Fitting a small helical binder to a carrier domain

How can a protein grip a surface where greasy side chains lie among hydroxyls, acids and exposed backbone? Covering hydrocarbon is generally rewarding, but a polar group that loses its water needs a new partner. This is the problem posed by our target, a carrier domain-containing protein from a Verrucomicrobiota bacterium. All the structures and binding effects described here come from a prediction model, not from laboratory measurement.

Target sequence: MELVVNAVADERGTQEIKGRIRQFVAQTLLFNEQDYPFENADSFLQKGVIDSLGVVELVTFVSQEFGVQVNPSEVTPENFDSVDQLAGYIHRKLAQERGGNCAGS

Starting binder, 89 residues: PPNSPEGKERARILRDLPIMLPLMIAAQKTYAKTRRKKAAGEGADKDKKLLNEILDALEDFADKVKSDDPTIKFNKWLVYDMVKRARKV

The predicted pose of the binder on its target:
């Protein structure tokens, strides 16, 4: 029972996170695009969606929007180079920080 | 291996990276402010001077870091690419 509820909540939370990432990138980094025009698995850097300045802006967005503490060692392509990867990173960070709340708020 | 000289150097560098990330964030914010002011036809000379000082500090720090670690190399690439792009404002 609890496992099924957690799986549903995780999937819905991940889709919400992806939606927020898509909206931010489209509106802020892609010059007010109304809809994010690429796939969630597409590489930000390879597709030219964002550059190094955009990656740093994503770090700020993640920290502020989700209350996640982004460690420098976690700023990697495996975590930040697509909507899918960034959403997965955020979801894992939120799960890690669930019991701690935003103590450093 | 984490106990090798390379592993110990990587751990030291990763422990020291917290200075670099805030500087990159400050550079991005200053770049965005400079770009916004120039697009609006406002004076941005002080913002551009601050930006270049932050970029110089980032570049100097990145130059001192020596590592084959992919995470550290990616962070160095972020700095160098950011410096290249942001100086053009």
């Amino acid at each position: 029972m609890e496992l099924v509820v957690n799986a549903v909540a995780d999937e819905r939370g991940t889709q919400e996170i992806k939606g927020r990432i898509r909206q931010f990138v489209a509106q802020t980094l892609l010059f007010n695009e109304q809809d994010y025009p690429f796939e969630n698995a597409d590489s930000f850097l390879q597709k030219g969606v964002i550059d190094s300045l955009g990656v740093v802006e994503l770090v700020t967005f993640v920290s502020q929007e989700f209350g996640v503490q982004v460690n420098p060692s976690e700023v990697t392509p495996e975590n930040f180079d697509s909507v899918d990867q960034l959403a997965g990173y955020i979801h894992r960070k939120l799960a890690q920080e669930r019991g701690g709340n935003c103590a450093g708020s | 291996p984490p106990n090798s000289p390379e592993g110990k150097e990587r751990a030291r560098i990763l422990r020291d990276l917290p200075i670099m990330l805030p500087l990159m964030i400050a550079a991005q914010k200053t770049y965005a402010k400079t770009r916004r002011k120039k697009a609006a036809g406002e004076g941005a000379d002080k913002d551009k001077k601050l930006l270049n000082e932050i970029l110089d500090a980032l570049e100097d720090f990145a130059d001192k870091v020596k590592s084959d670690d992919p995470t550290i190399k990616f962070n160095k690439w972020l700095v160098y690419d950011m410096v290249k792009r942001a100086r053009k404002v």

The binder's helix 1 runs past the target's Leu53, Val56 and Pro72, while its helix 3 spans the target's Asp51, Ser52 and the stretch from Val75 to Pro77. Each round mutates the parent, meaning the best binder so far. Residues belong to the binder unless marked as the target's.

1. Q: What happens when the starting binder receives M24L, R35K and N75H?

A: Predicted binding is greatly improved, and this variant becomes the parent. On helix 3, Asn75 hydrogen-bonds to the backbone of target Val75; histidine keeps that bond and also bonds to and packs against target Pro72. On helix 1, Leu24 only grazes target Val56, where methionine packs, and position 35 has no lasting contact. Better pairing with exposed backbone is a plausible cause, but the mutations are not tested separately.

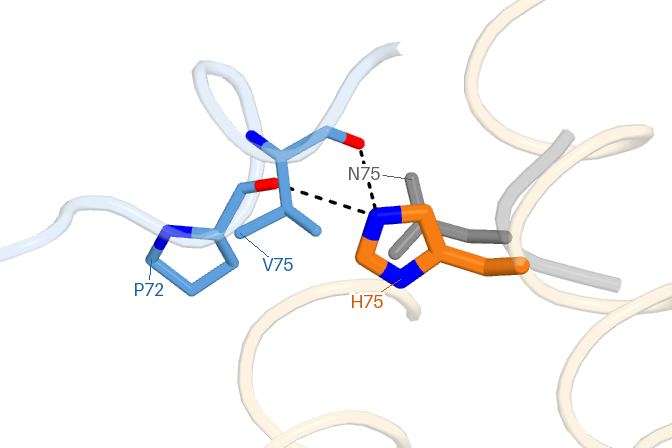
N75H beside target Pro72 and Val75, with the old side chain gray, the new one orange and target residues blue. Here and below, any dashes link polar atoms that lie close in one sampled model; the text follows the consensus of the predictions, so the two can differ.

2. Q: How does the parent respond to L17N, H75V and L78A?

A: The calculation strongly disfavors them, and finds no reliable binding arrangement. Valine cannot make histidine's side-chain hydrogen bonds, alanine is short for Leu78's place against target Ser52 and Val55, and asparagine puts a polar group where Leu17 covers target Pro72 and Ser73. Any of these could contribute.

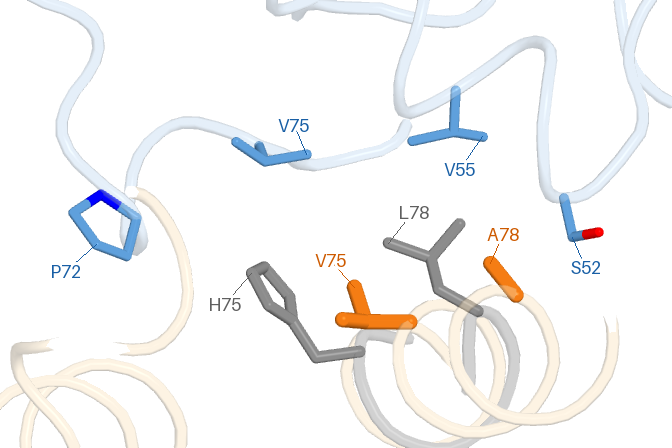
L78A and H75V with target Ser52, Val55, Pro72 and Val75.

3. Q: What about L21F, Y31L and L78I, all hydrophobic replacements?

A: This variant is far less likely to bind, by the model. Phe21 reaches beyond target Pro72 to Val59 and Val75, and Leu31 still meets target Leu53. However, Ile78 only brushes the surface that leucine packs against, and Met82 loses packing too. Isoleucine branches closer to the backbone, so shape may matter here.

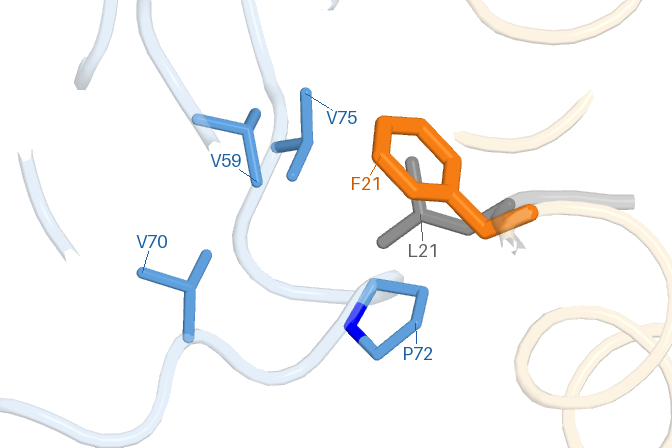
L21F with target Val59, Val70, Pro72 and Val75.

4. Q: What does M82I do alone?

A: Predicted binding is essentially unchanged, so the parent stays. Isoleucine keeps methionine's packing on target Ser52 and Leu53 but loses target Val56, and hydrogen bonds to the Ser52 backbone or side chain thin out. Meanwhile Gln28 gains one to target Glu57, perhaps compensating.

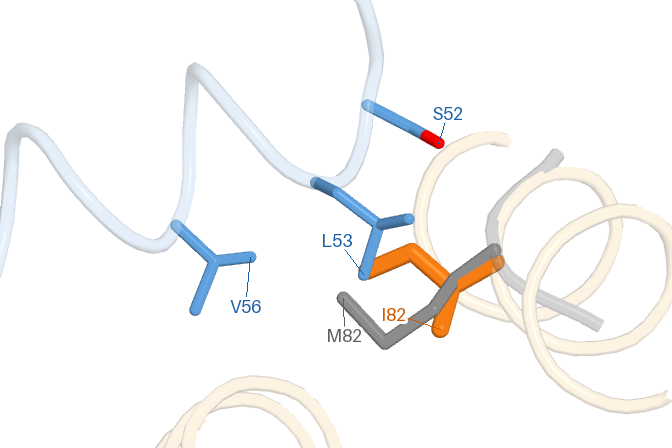
M82I with target Ser52, Leu53 and Val56.

5. Q: Does lengthening an acid, with D81E, make a difference?

A: It is predicted to diminish binding. Asp81, on helix 3, hydrogen-bonds to both the side chain and backbone of target Ser52, whereas glutamate hardly reaches that residue. The charge is the same, so the extra carbon probably carries the carboxylate out of position.

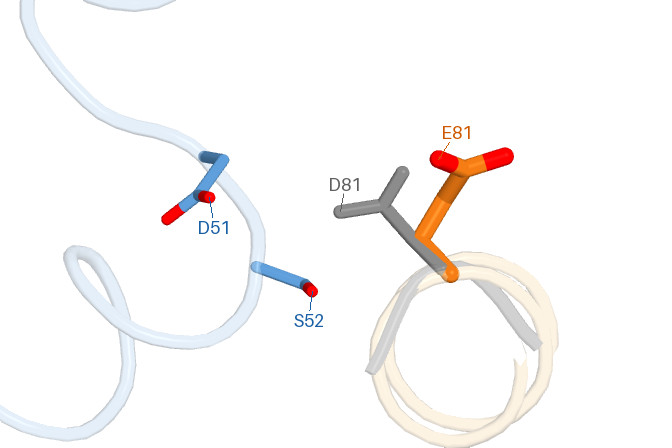
D81E with target Asp51 and Ser52.

6. Q: How do L21Q, L78E and M82L fare together?

A: Predicted binding is sharply reduced, and the model cannot place the binder with confidence. Leu21 and Leu78 cover target Pro72 and Val55 respectively. Putting an amide and an acid against such hydrocarbon is probably costly, though the milder change at 82 cannot be cleared.

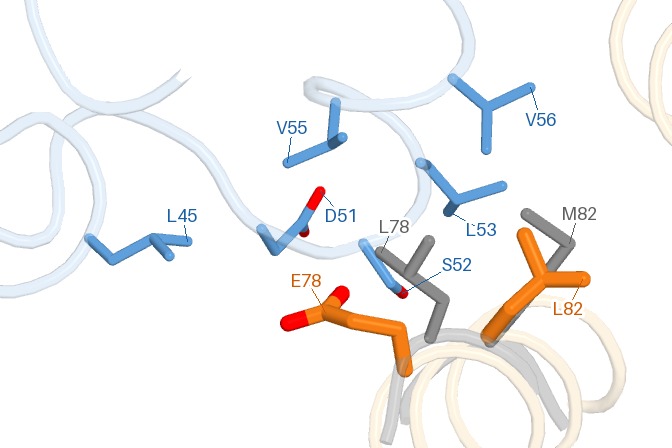
M82L and L78E, laid onto the parent's pose, with target Leu45, Asp51, Ser52, Leu53, Val55 and Val56.

7. Q: What follows from P18I, in helix 1?

A: The calculation favors it, and it joins the parent. Both residues merely skim target Pro72, so contacts do not explain the gain. Proline lacks the backbone NH that helices use for hydrogen bonding, and replacing it may steady this one.

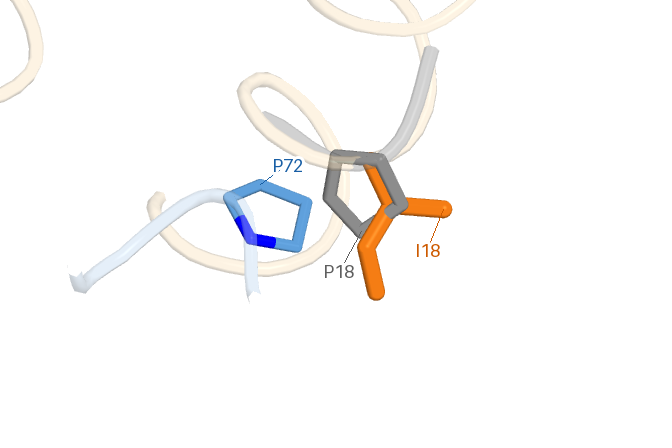
P18I beside target Pro72.

8. Q: What is the effect of K8E, H75Y and R85K?

A: Predicted binding holds about level, and the parent is retained. Position 8 stays clear of the target, and lysine preserves Arg85's salt bridge to target Asp51. Tyr75 still bonds to the backbone of target Pro72 and packs on target Val75, though its hydrogen bond to the latter is gone. Another ring with a hydrogen-bond donor seems acceptable.

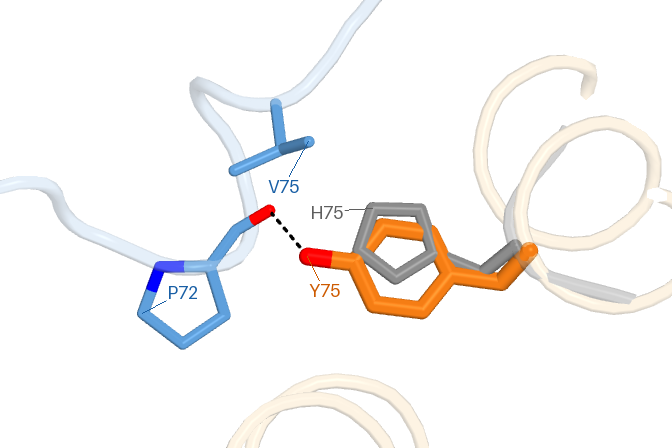
H75Y with target Pro72 and Val75.

9. Q: Suppose the aromatic rings are redistributed with Q28F, W77L and L78F?

A: Binding becomes much less likely by the model, which settles on no trustworthy complex. Phenylalanine cannot reproduce Gln28's bond to target Glu57, and leucine offers less surface than Trp77 lays on target Leu45 and Ser52. A ring at 78 may also crowd target Val55.

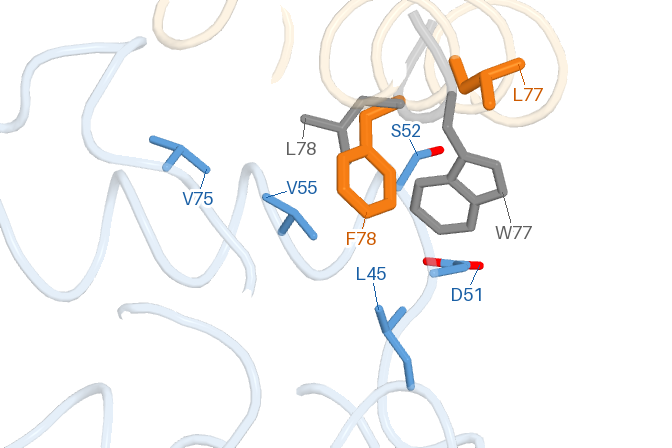
L78F and W77L with target Leu45, Asp51, Ser52, Val55 and Val75.

10. Q: What comes of L17Y, I18F and D81M?

A: They are predicted to diminish binding severely, leaving the docking uncertain. Methionine removes a negative charge near target Asp51, but also the carboxylate that holds target Ser52. The new rings may additionally be too bulky beside target Pro72.

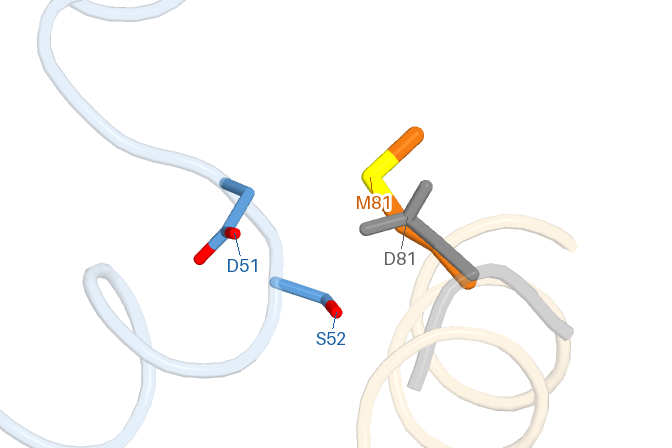
D81M, laid onto the parent's pose, with target Asp51 and Ser52.

11. Q: And Y31M, L78Y and D81N?

A: The set is heavily disfavored by the calculation, with no dependable binding mode. Asparagine keeps Asp81's size but changes its hydrogen bonding, Met31 removes the ring on target Leu53, and Tyr78 brings bulk and a hydroxyl toward target Val55. Their individual costs are unknown.

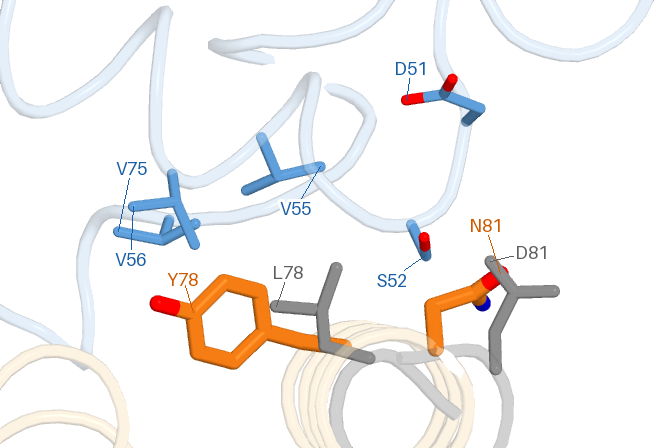
L78Y and D81N with target Asp51, Ser52, Val55, Val56 and Val75.

12. Q: Where do P1S, D16Y and I25L lead?

A: Predicted binding scarcely moves, so none is adopted. Positions 1 and 16 have no persistent target contact. On helix 1, Leu25 keeps isoleucine's packing on target Val56 and adds target Val59, a reminder that more contact need not mean a better design.

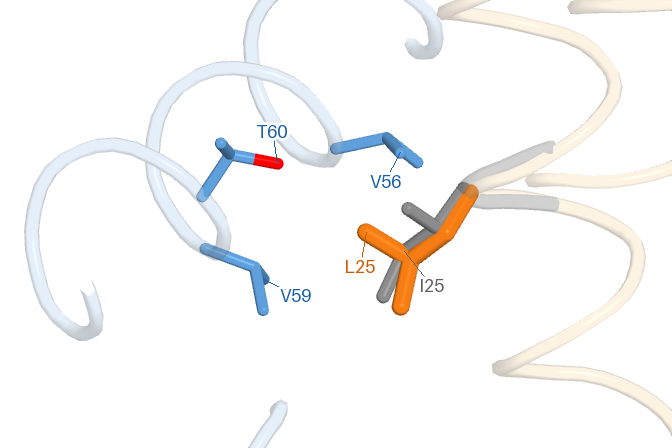
I25L with target Val56, Val59 and Thr60.

13. Q: How does helix 1 take L17M, L24Y and I25P?

A: Predicted binding is greatly reduced, and the binder's placement becomes unreliable. Proline may distort the helix where Ile25 meets target Val56. Tyr24 also adds bulk nearby, and Met17 alters the contact with target Pro72 and Ser73.

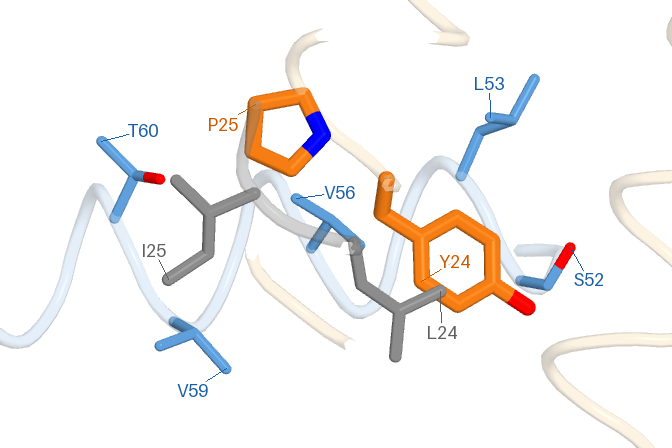
L24Y and I25P with target Ser52, Leu53, Val56, Val59 and Thr60.

14. Q: What results from I18A, I25K and M82I?

A: The variant is about as likely to bind as the parent, by the model, and does not replace it. Ala18 skims target Pro72 as isoleucine does, fitting the idea that losing proline is what counts. Lys25 loosens the contact with target Val56, and Ile82 again gives it up. These positions appear fairly forgiving.

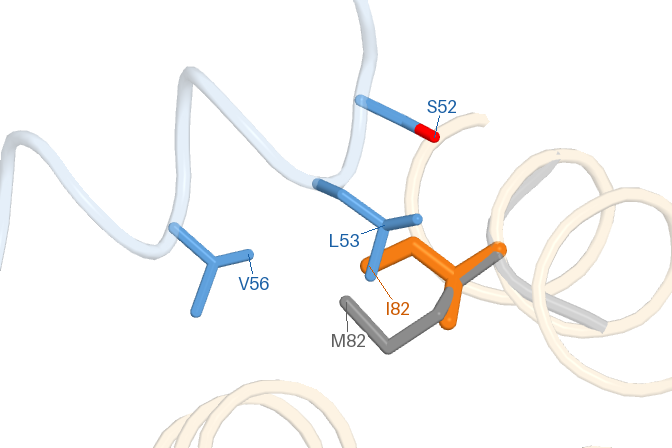
M82I with target Ser52, Leu53 and Val56.

15. Q: What do L17I, I18V and F74M bring?

A: The calculation disfavors them by a wide margin. On helix 3, Phe74 packs against target Leu45, Val55, Val75, Thr76 and Pro77; methionine retains only Thr76 and Pro77. Ile17 loses target Ser73, and His75 loses its bond to target Val75. Val18's firmer contact with target Pro72 apparently cannot compensate.

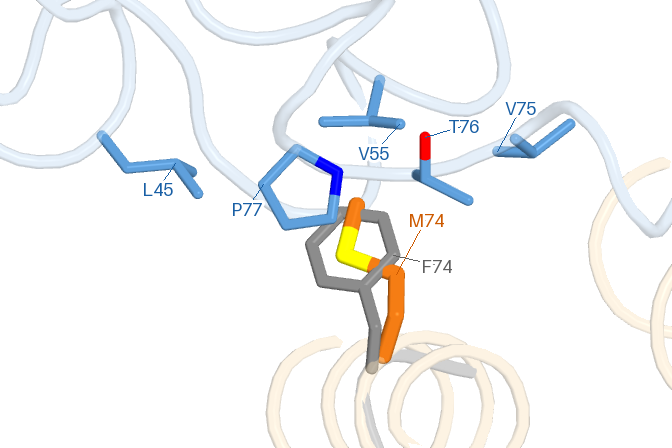
F74M with target Leu45, Val55, Val75, Thr76 and Pro77.

16. Q: Do A39K, R85K and K88N shift the balance?

A: Predicted binding is effectively unchanged, and the parent stands. Positions 39 and 88 do not engage the target, while Lys85 again pairs with target Asp51. Either positive side chain seems to serve.

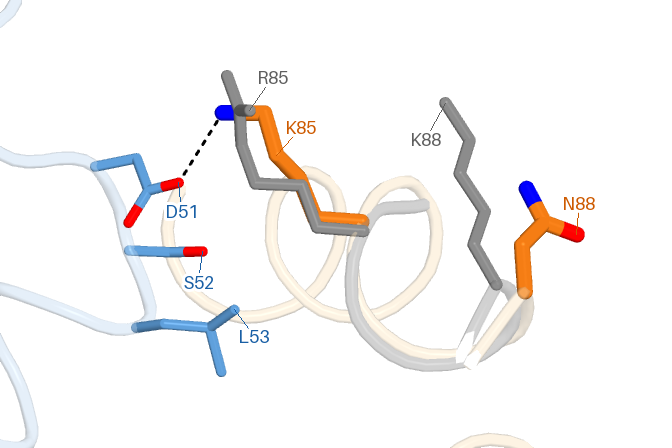
R85K and K88N with target Asp51, Ser52 and Leu53.

17. Q: How does the model judge L21W, Q28I and Y31I?

A: They are predicted to diminish binding greatly. Trp21 spreads from target Pro72 onto Val56, Val59 and Val75, but Ile25 loses its hold on target Val56. Ile28 cannot hydrogen-bond to target Glu57, and Ile31 hardly meets target Leu53. These losses may outweigh the added coverage.

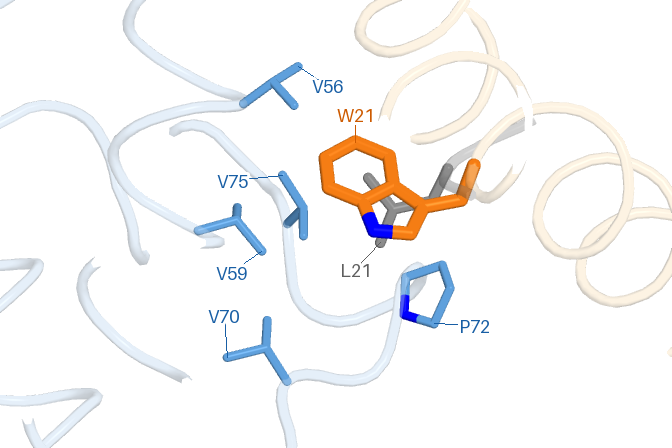
L21W with target Val56, Val59, Val70, Pro72 and Val75.

18. Q: What does L21F do by itself?

A: Predicted binding stays about the same, and leucine is kept. The ring adds target Val59 and Val75, while Phe74, His75 and Met82 each lose some packing, suggesting an even trade. The drop in round 3 therefore probably involves Y31L or L78I, although that parent still has Pro18.

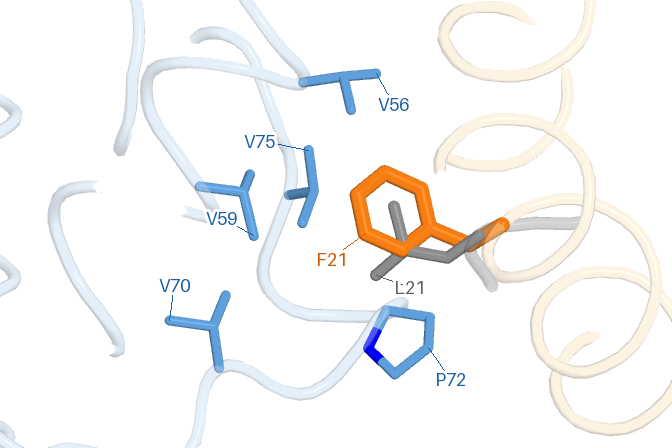
L21F with target Val56, Val59, Val70, Pro72 and Val75.

19. Q: And F74M by itself?

A: Predicted binding is reduced. Methionine holds target Val75, Thr76 and Pro77 but loses Leu45 and Val55, which a broad ring seems better able to span. The decline is smaller than in round 15, implying that the accompanying mutations add to the cost there.

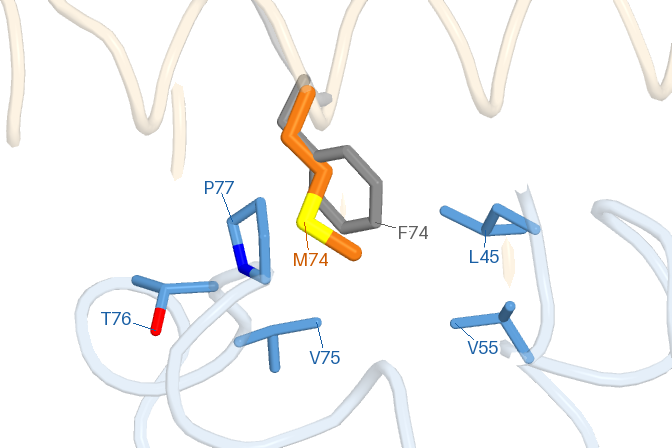
F74M with target Leu45, Val55, Val75, Thr76 and Pro77.

The best design overall is the parent from round 7, carrying P18I, M24L, R35K and N75H. The model is confident of its interface and finds it far more likely to bind than the starting design.

Final binder: PPNSPEGKERARILRDLIIMLPLLIAAQKTYAKTKRKKAAGEGADKDKKLLNEILDALEDFADKVKSDDPTIKFHKWLVYDMVKRARKV

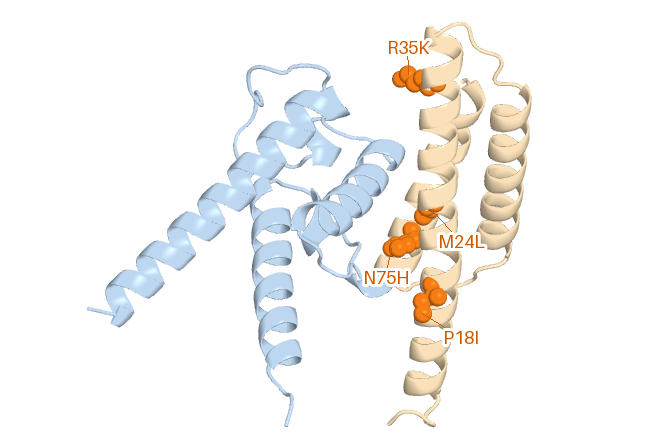
The final complex, with the target pale blue, the binder pale orange and side chains that differ from the start shown as orange spheres.

What does this target want? The predictions favor a close fit along helix 3: Phe74 spanning the target's hydrophobic patch at Leu45, Val55 and Val75, and short Asp81 hydrogen-bonding to target Ser52. Single mutations support both choices. They also favor a hydrogen-bonding ring at 75 facing the target's backbone, and accept arginine or lysine at 85 opposite target Asp51.

Leu78 and Trp77 complete that face. Helix 1 supplies Leu17 and Leu21 on target Pro72, Gln28 for target Glu57 and Tyr31 on target Leu53. Every variant that alters 17, 28, 31, 77 or 78 fares far worse in the calculation, though always with other mutations present. Positions 25 and 82 allow more variety, and 21 accepts phenylalanine.

The predictions argue against proline at 18, a longer acid at 81 and methionine in place of the ring at 74. More tentatively, they discourage proline at 25, polar groups at the leucine contacts, and bulk that gains new packing at its neighbors' expense.